Designing an antibody against the terminase small subunit

The target is the terminase small subunit: MGNCEKNDWTKTKQYRNLKRFMIQDLENAGLNREPYLDMVGQYMAFWVQLQMLNQDINERGICVEYQNGNNQMGVTDNKSVAAAVRVNARMESILASLGYKARALKSGASAASGEDDEL

The starting antibody Fv, with its heavy and light chains each numbered sequentially, is: VH: QVQLQQSGAEVKKPGESLKISCKGSGYYFALFYMGWVRQMPGKGLEWMGIIRPSKSKTRYSPSFQGQVTISADKSISTAYMQWSSLKASDTAMYYCARIGGNLFATIFDRNKPYINIWGQGTMVTVSS VL: DIQMTQSPSTLSASVGDRVTITCRASQSFLSDVAWYQQKPGKAPKLLIYQTNILYSGVPSRFSGSESGTEFTLTISSLQPDDFATYYCQQEDKGLFTFGQGTKLEIK

Backbone model:
């Protein structure tokens, strides 16, 4: 609650650049209209959620301790992992609906930058 | 509880070899990159290099290429830094640093790393 | 290959002051900045990443911003716990670069 309310991911450079990139792509394809604009909006809303989920996973890991009443501790899965899987899958579905094919994007990035593959 | 535990302080003479360690716990070690940072007495932070433990792939800062070896043994969740021949100028505090980043991402939004967990440091003193 | 120039090197301030620390990229800067706090004898701690995202547990008096090639860490009302050395950092393709540091001292 507190940490989720402290940060505004829509104020990041990454948010603005990605949204601008996707809208420009729609304009270049003659698709800068509904429903495609709404799909970009939905994608960006999920993108914000995914950043918060990734942050939680980075901080707490994929297994977390919880207090099971007074002075009892247990270990369970971090619920943010399952949520992140679902959000990420929905985002990929939106990309496919907007015409972004993973093969074409990966091919271009990988071919141009051998350094990304080294790490 | 995510933690990085480094090996203890070292006192060495010039020319000696040294291998220091950084053990990660509370997370899947192989899923996260590990970096190393040097801090000479009274000076700032210096990036030394990074390793991807799952593939044992490294990238060194140009200033440290050929000066040290970074490695990892994912079976015991441990990263290492080693010198084949120490110099007095290697006297410094050495931190391991776990690199945070997006575990889940699409093709558009990956590779925004930051250092979210630091080891406690290993002081290395090299003197005659 | 990007260098980060941090200023000032030393800053004297009093409890309650608003302080600003600046980090400037030597070239056109395409990525974000992180800010770290370090106290003597201790490992650094992450304060801010992605230029303006507060790390968990960091007090809201800390904030980050950018303008042009400059990145700024602001402490809105300095507290005794805030006297420390601050570093900015950027990353490009797995290579991290730190600023020289700003030592924040009690006036």
């Amino acid at each position: 609650m507190g940490n989720c309310e402290k940060n505004d991911w829509t104020k990041t450079k990454q948010y603005r650049n990605l949204k601008r990139f996707m809208i420009q792509d729609l304009e270049n394809a003659g698709l800068n209209r509904e429903p495609y604009l709404d799909m970009v909006g939905q994608y960006m809303a999920f993108w914000v959620q995914l950043q918060m989920l990734n942050q939680d996973i980075n901080e707490r890991g994929i297994c977390v301790e919880y207090q099971n009443g007074n002075n009892q501790m247990g270990v369970t899965d971090n619920k943010s992992v399952a949520a992140a899987v679902r959000v990420n899958a929905r985002m990929e579905s939106i990309l496919a609906s907007l015409g972004y094919k993973a093969r074409a994007l990966k091919s271009g990035a990988s071919a141009a930058s051998g350094e990304d593959d080294e790490l | 509880q995510v933690q990085l535990q480094q090996s203890g302080a070292e006192v060495k003479k010039p020319g000696e070899s040294l291998k220091i360690s950084c053990k990660g716990s509370g997370y899947y070690f192989a899923l996260f990159y590990m970096g190393w940072v040097r801090q000479m007495p009274g000076k700032g932070l210096e990036w030394m290099g990074i390793i991807r433990p799952s593939k044992s792939k490294t990238r060194y800062s140009p200033s440290f290429q050929g000066q040290v070896t970074i490695s990892a043994d994912k079976s015991i969740s441990t990263a290492y830094m080693q010198w084949s021949s120490l110099k007095a100028s290697d006297t410094a505090m050495y931190y391991c640093a776990r690199i945070g980043g997006n575990l889940f991402a699409t093709i558009f939004d990956r590779n925004k790393p930051y250092i979210n967990i630091w080891g406690q440091g290993t002081m290395v003193t090299v003197s005659s | 290959d990007i260098q980060m120039t941090q200023s000032p090197s030393t800053l004297s301030a009093s409890v309650g002051d608003r302080v600003t620390i600046t980090c400037r990229a030597s070239q056109s800067f395409l990525s974000d900045v992180a800010w770290y706090q370090q106290k003597p004898g201790k490992a650094p701690k992450l304060l801010i990443y992605q230029t303006n995202i507060l790390y968990s547990g960091v007090p809201s008096r800390f904030s980050g911003s950018e303008s042009g090639t400059e990145f700024t860490l602001t402490i809105s009302s300095l507290q005794p716990d805030d006297f420390a050395t601050y570093y900015c950092q950027q990353e490009d393709k797995g290579l991290f670069t730190f600023g020289q540091g700003t030592k924040l001292e009690i006036k």

All structures and binding outcomes here come from computation, and none is an experimental measurement.

What happens with heavy N102S, in CDR-H3? Predicted binding is about the same, so the starting design remains the reference, the best so far against which each candidate is compared. The asparagine hydrogen-bonds to target Q51 and N54, while the shorter serine hardly reaches them. Those bonds appear dispensable, although a new contact between heavy F32 and target N58 may compensate.

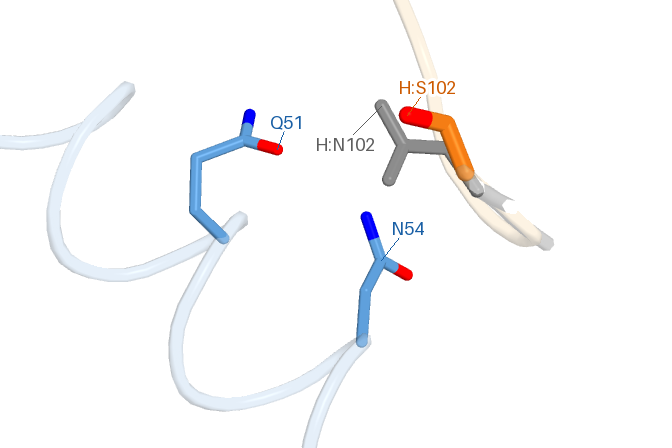
Heavy N102S beside target Q51 and N54, with the old side chain in gray, the new in orange and target residues in blue. Dashes in these pictures mark polar contacts in a single prediction; a bond that most other predictions lack is treated as absent in the text.

What if heavy N102S is paired with heavy I107R in the same loop? Computed binding again holds level, and neither mutation is kept. S102 loses the same bonds, while position 107 trades a hydrophobic contact with target L105 for a salt bridge to target E92 and packing against L95. A new charge pair need not bring a net gain.

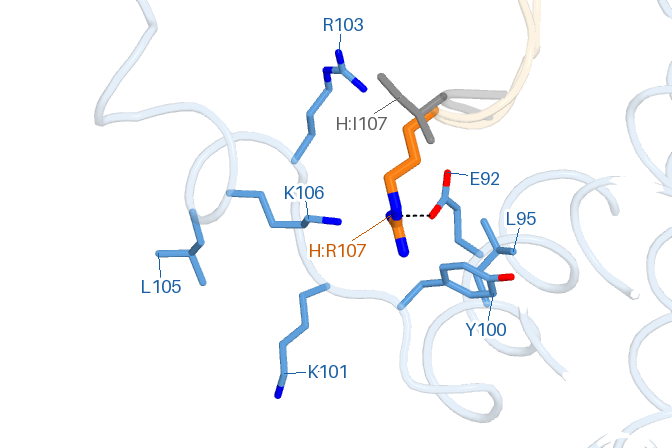
Heavy I107R among target residues including E92, L95 and L105.

How does heavy F108M, also in CDR-H3, fare? It is predicted to bind better and becomes the reference. The phenylalanine lies against target L18, F21, L95 and Y100. Methionine keeps these partners and also reaches target Y43 and A104, while heavy R110 gains a backbone hydrogen bond to target Q14. A flexible hydrophobic chain probably fits this pocket more closely than a rigid ring.

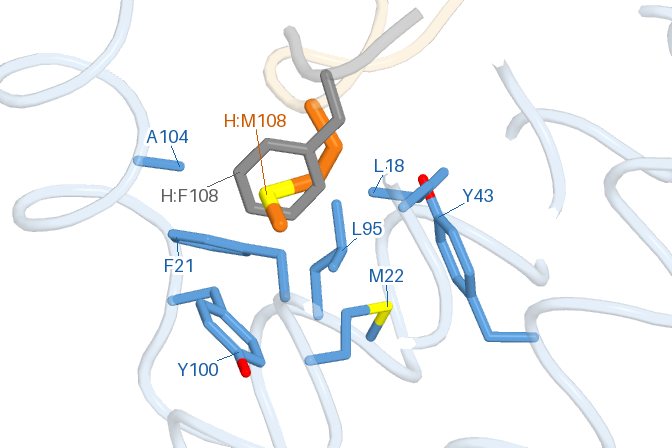
Heavy F108M with target L18, F21, Y43, L95, Y100 and A104.

What comes of light D32L in CDR-L1 together with light Y55F in CDR-L2? Predicted binding is weaker, and both are dropped. D32 only grazes target K13, whereas Y55 rests against target E59 and bonds through its backbone to target N3. Neither replacement holds a steady contact, and the antibody shifts on the target. Both mutations remove polar groups, but their effects cannot be separated.

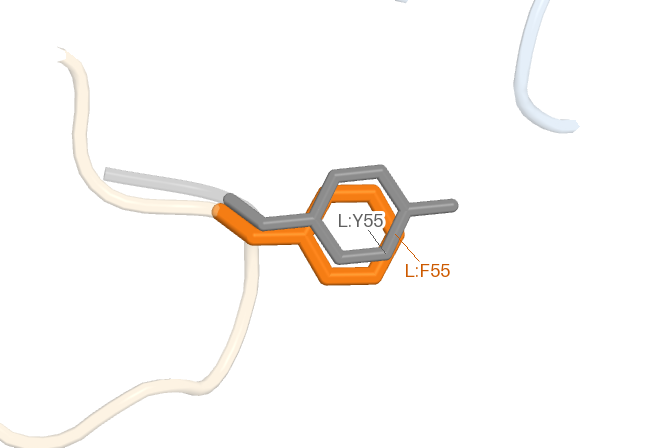
Light Y55F, with the old binder laid onto the new pose and no target residue near enough to draw.

Does light Y49M, in the framework, change anything? Expected affinity is essentially unchanged, so the reference stands. Methionine covers target W9 and Q55 as tyrosine does, but gives up the hydrogen bond to Q55. This suggests that packing matters more here than the hydroxyl.

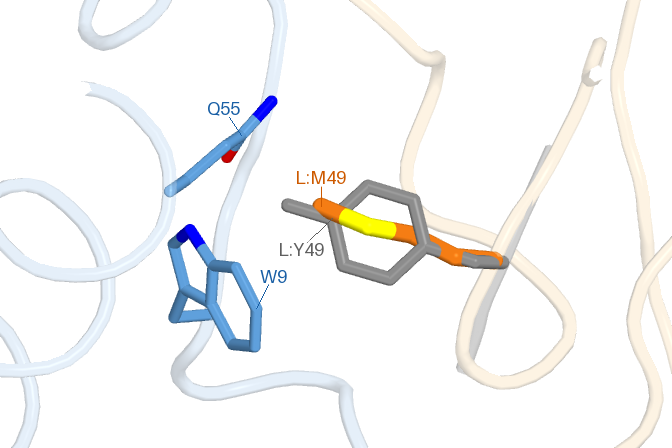
Light Y49M beside target W9 and Q55.

And light N52E, in CDR-L2? This mutation is expected to reduce affinity and is set aside. The asparagine hydrogen-bonds to the backbone of target K11, while the longer glutamate bonds to the backbone of K13 and leans on T12. Light Y49 also loses its packing on target W9, so the swap may unsettle the fit around this target loop.

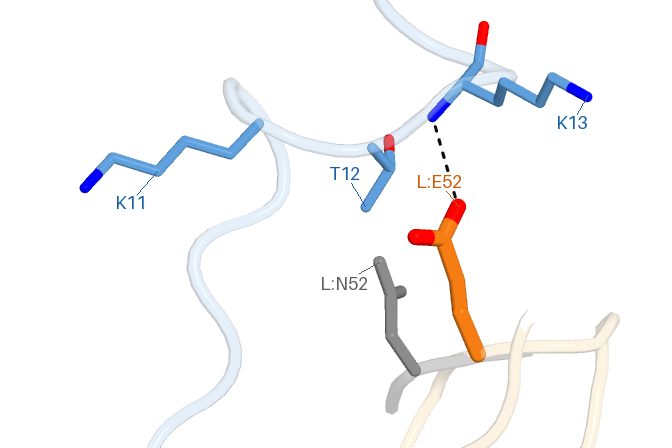
Light N52E near target K11, T12 and K13.

What does heavy L103T do in CDR-H3? Computed binding goes down, and leucine stays. Both residues make the same backbone hydrogen bond to target N54, so the local contacts do not explain the result. Farther along, heavy I107 loses touch with target K101 and A104, but that also happens with light Y49M at no evident cost.

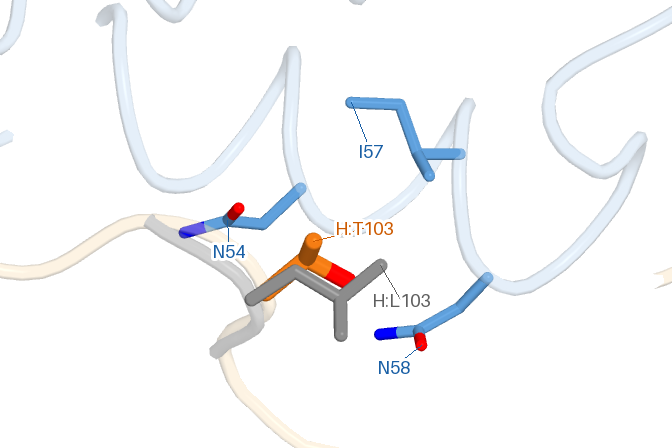
Heavy L103T near target N54, I57 and N58.

How do light Y49F in the framework and light L54F in CDR-L2 work together? The candidate is more likely to bind, by the model, and is the new reference. F49 keeps the packing on target W9 and Q55 without the hydroxyl's bond. L54 offers only a backbone hydrogen bond to target N7; F54 retains it, adds another to target Q55 and lays its ring against target K6 and N7. That broader contact plausibly helps, even as heavy N102 loses contacts, though neither mutation is tested alone.

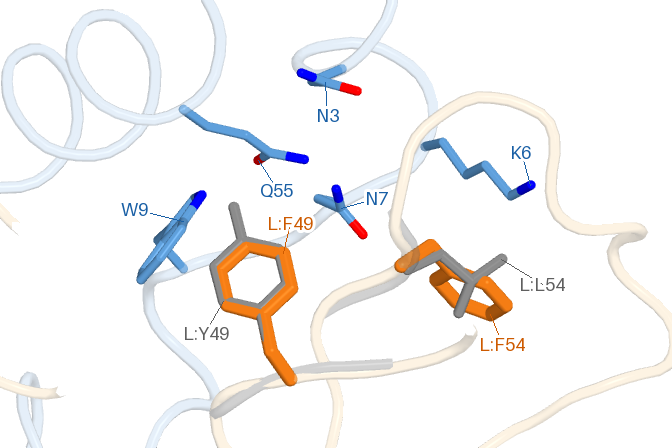
Light L54F and Y49F with target K6, N7, W9 and Q55.

What about heavy R110Y, in CDR-H3? Predicted binding hardly moves, and arginine is retained. Both residues touch target A112 and bond to target Q14 through their backbone, with tyrosine adding some packing on Q14. A backbone bond can survive a change of side chain, which may explain the tolerance.

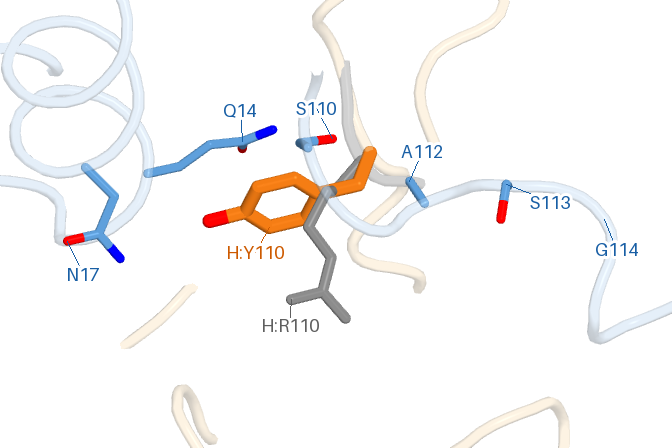
Heavy R110Y near target Q14, N17 and A112.

Does light L30S, in CDR-L1, make a difference? The model finds no real change in binding, so the reference is unaltered. Leucine only brushes target K13 and N17, and serine only K13. At the rim of the interface, there seems to be little to lose.

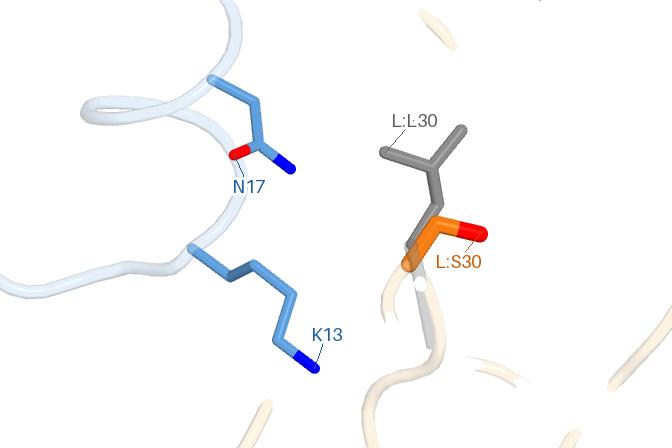
Light L30S near target K13 and N17.

What if heavy M108F and light F54L restore the starting residues in CDR-H3 and CDR-L2? This candidate is predicted to bind worse, so M108 and F54 remain. F108 still occupies the hydrophobic pocket and even touches target L105, but L54 gives up the packing on target K6 and N7 and the backbone bond to target Q55. The result agrees with the earlier gains without showing which reversal costs more.

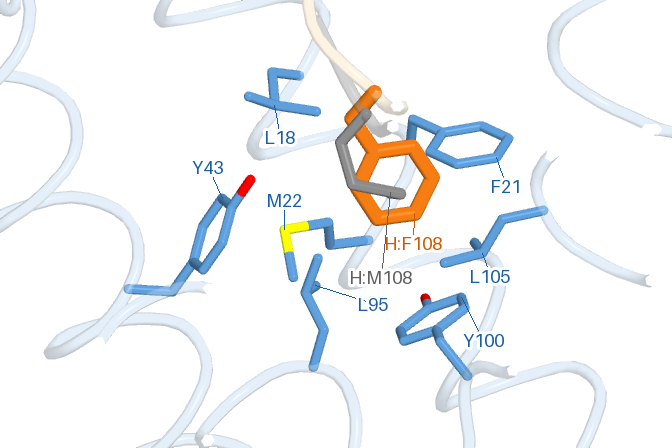
Heavy M108F with target L18, F21, L95, Y100 and L105.

Where do heavy R52K in CDR-H2 and light F49W in the framework lead? Computed binding stays about where it is, and neither is adopted. Arginine packs against target L119 and bonds to its backbone, whereas lysine forms a salt bridge with target D116. Tryptophan keeps the contact with target W9 but loses Q55. Either both mutations are tolerated or their effects cancel.

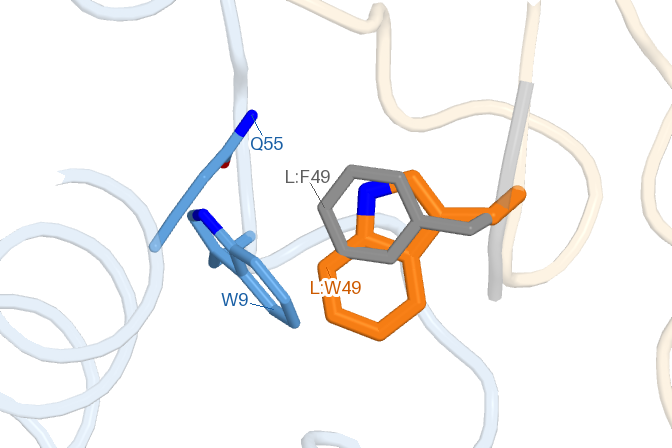
Light F49W beside target W9 and Q55.

What follows from heavy F104L with heavy N116E, both in CDR-H3? Predicted binding is far weaker, and the pair is discarded. F104 nestles among target L50, I57, V81, A84 and V85 and bonds through its backbone to target N54. Leucine keeps only the contact with A84. E116 packs against target N58, which the asparagine scarcely meets. The poorly filled hydrophobic site is the likely cause, though the glutamate may contribute.

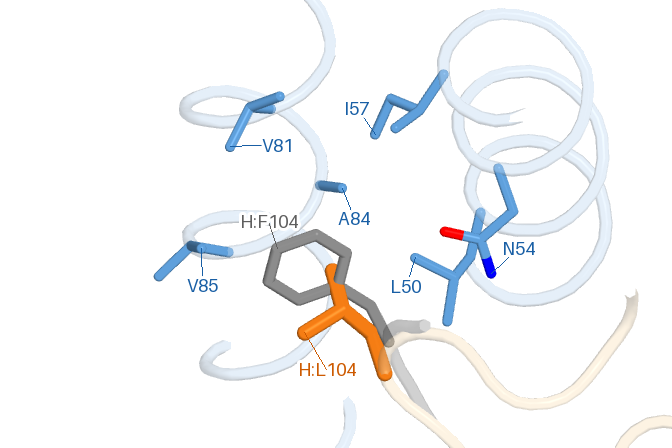
Heavy F104L with target L50, N54, I57, V81, A84 and V85.

And heavy F104Q on its own? Computed binding falls sharply, leaving the reference in place. The polar glutamine abandons the hydrophobic site and merely skims target L119. The antibody shifts, and heavy G101, L103 and T106 lose their hydrogen bonds to target N58, N54 and Y43, respectively. This single mutation suggests that the phenylalanine anchors the whole loop.

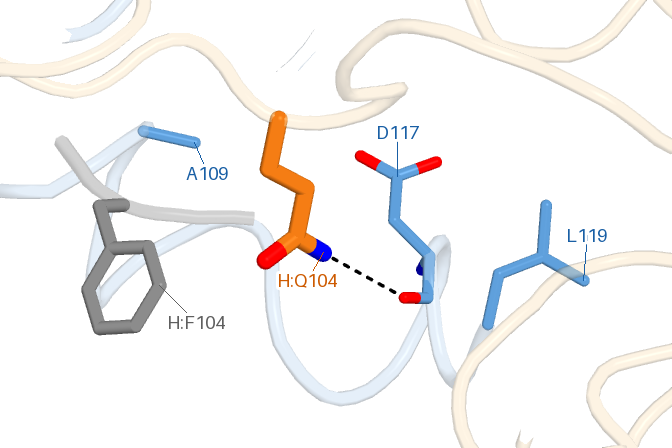
Heavy F104Q, with the old binder laid onto the new pose, near target A109, D117 and L119.

How does the antibody respond to heavy R98Y at the base of CDR-H3 plus light Y55D in CDR-L2? The pair is expected to reduce affinity and is not carried forward. Tyrosine loses the arginine's hydrogen bond to the backbone of target N58. Aspartate replaces packing against target E59 with a negative charge close to that glutamate. The lost bond, the likely repulsion or both could be responsible.

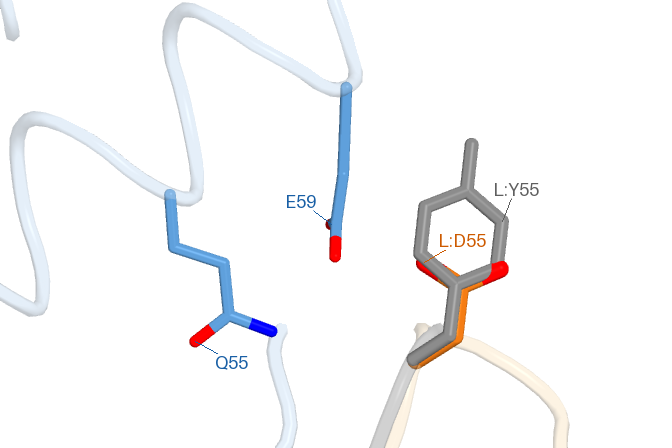
Light Y55D near target Q55 and E59.

What results from heavy G100P in CDR-H3 with light Y55Q in CDR-L2? Predicted binding is stronger, and this candidate becomes the reference. Proline packs against target N58, which glycine hardly touches, and may stiffen the loop. Glutamine maintains the contact with target E59 without bringing a like charge. Heavy D109 and N116 gain hydrogen bonds to target Q14 and N58, while heavy G101 and L103 lose their backbone bonds. The gain belongs to the two mutations jointly.

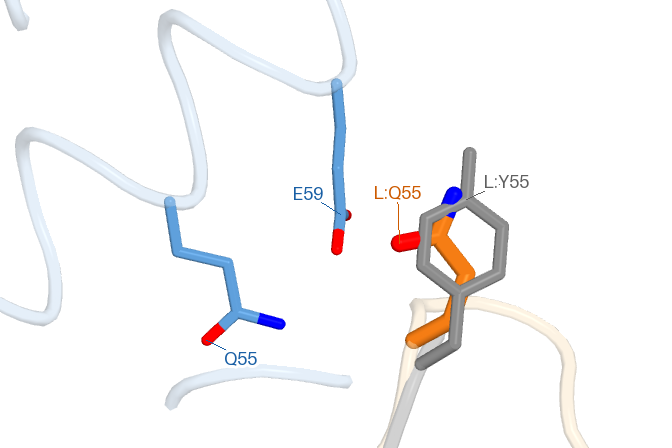
Light Y55Q near target Q55 and E59.

That candidate is the best overall, carrying heavy G100P and F108M with light Y49F, L54F and Y55Q. It is predicted to bind far better than the start, with moderate confidence in the modelled interface.

Its sequence is: VH: QVQLQQSGAEVKKPGESLKISCKGSGYYFALFYMGWVRQMPGKGLEWMGIIRPSKSKTRYSPSFQGQVTISADKSISTAYMQWSSLKASDTAMYYCARIPGNLFATIMDRNKPYINIWGQGTMVTVSS VL: DIQMTQSPSTLSASVGDRVTITCRASQSFLSDVAWYQQKPGKAPKLLIFQTNIFQSGVPSRFSGSESGTEFTLTISSLQPDDFATYYCQQEDKGLFTFGQGTKLEIK

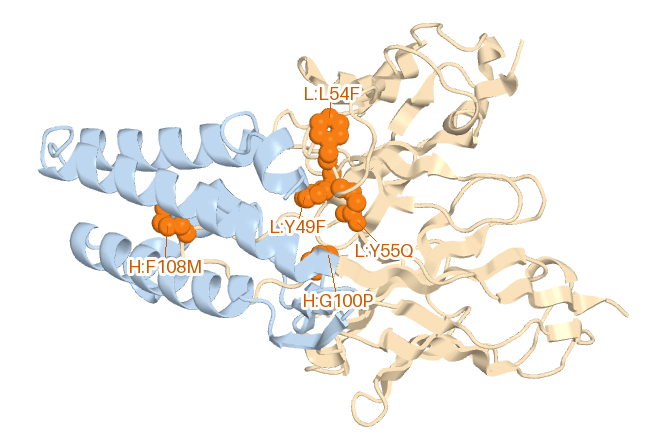
The final complex, with the target in pale blue, the binder in pale orange and side chains that differ from the start as orange spheres.

So what does this target want? The predictions favor a CDR-H3 that fills two hydrophobic sites. Heavy 104 does best as phenylalanine, against target I57, A84 and V85, and heavy 108 as methionine, among target L18, F21, M22, Y43, L95 and Y100. Around them, heavy R98, Y114 and N116 hydrogen-bond to target N58, with heavy P100 packed alongside, while heavy T106 and D109 bond to target Y43 and W47. Leucine is preferred to threonine at heavy 103.

On the light chain, the predictions favor a hydrophobic side chain at 49 over target W9 and asparagine at 52 by the backbone of target K11. They also favor phenylalanine at 54 against target K6 and N7 and neutral glutamine at 55 beside target E59, each supported only in combination with another mutation.

The model argues most strongly against a smaller or polar residue at heavy 104. It also disfavors glutamate at light 52 and, less certainly, a negative charge next to target E59 or the loss of heavy R98. The substitutions tried at heavy 102, 107 and 110 and light 30 leave predicted binding about level.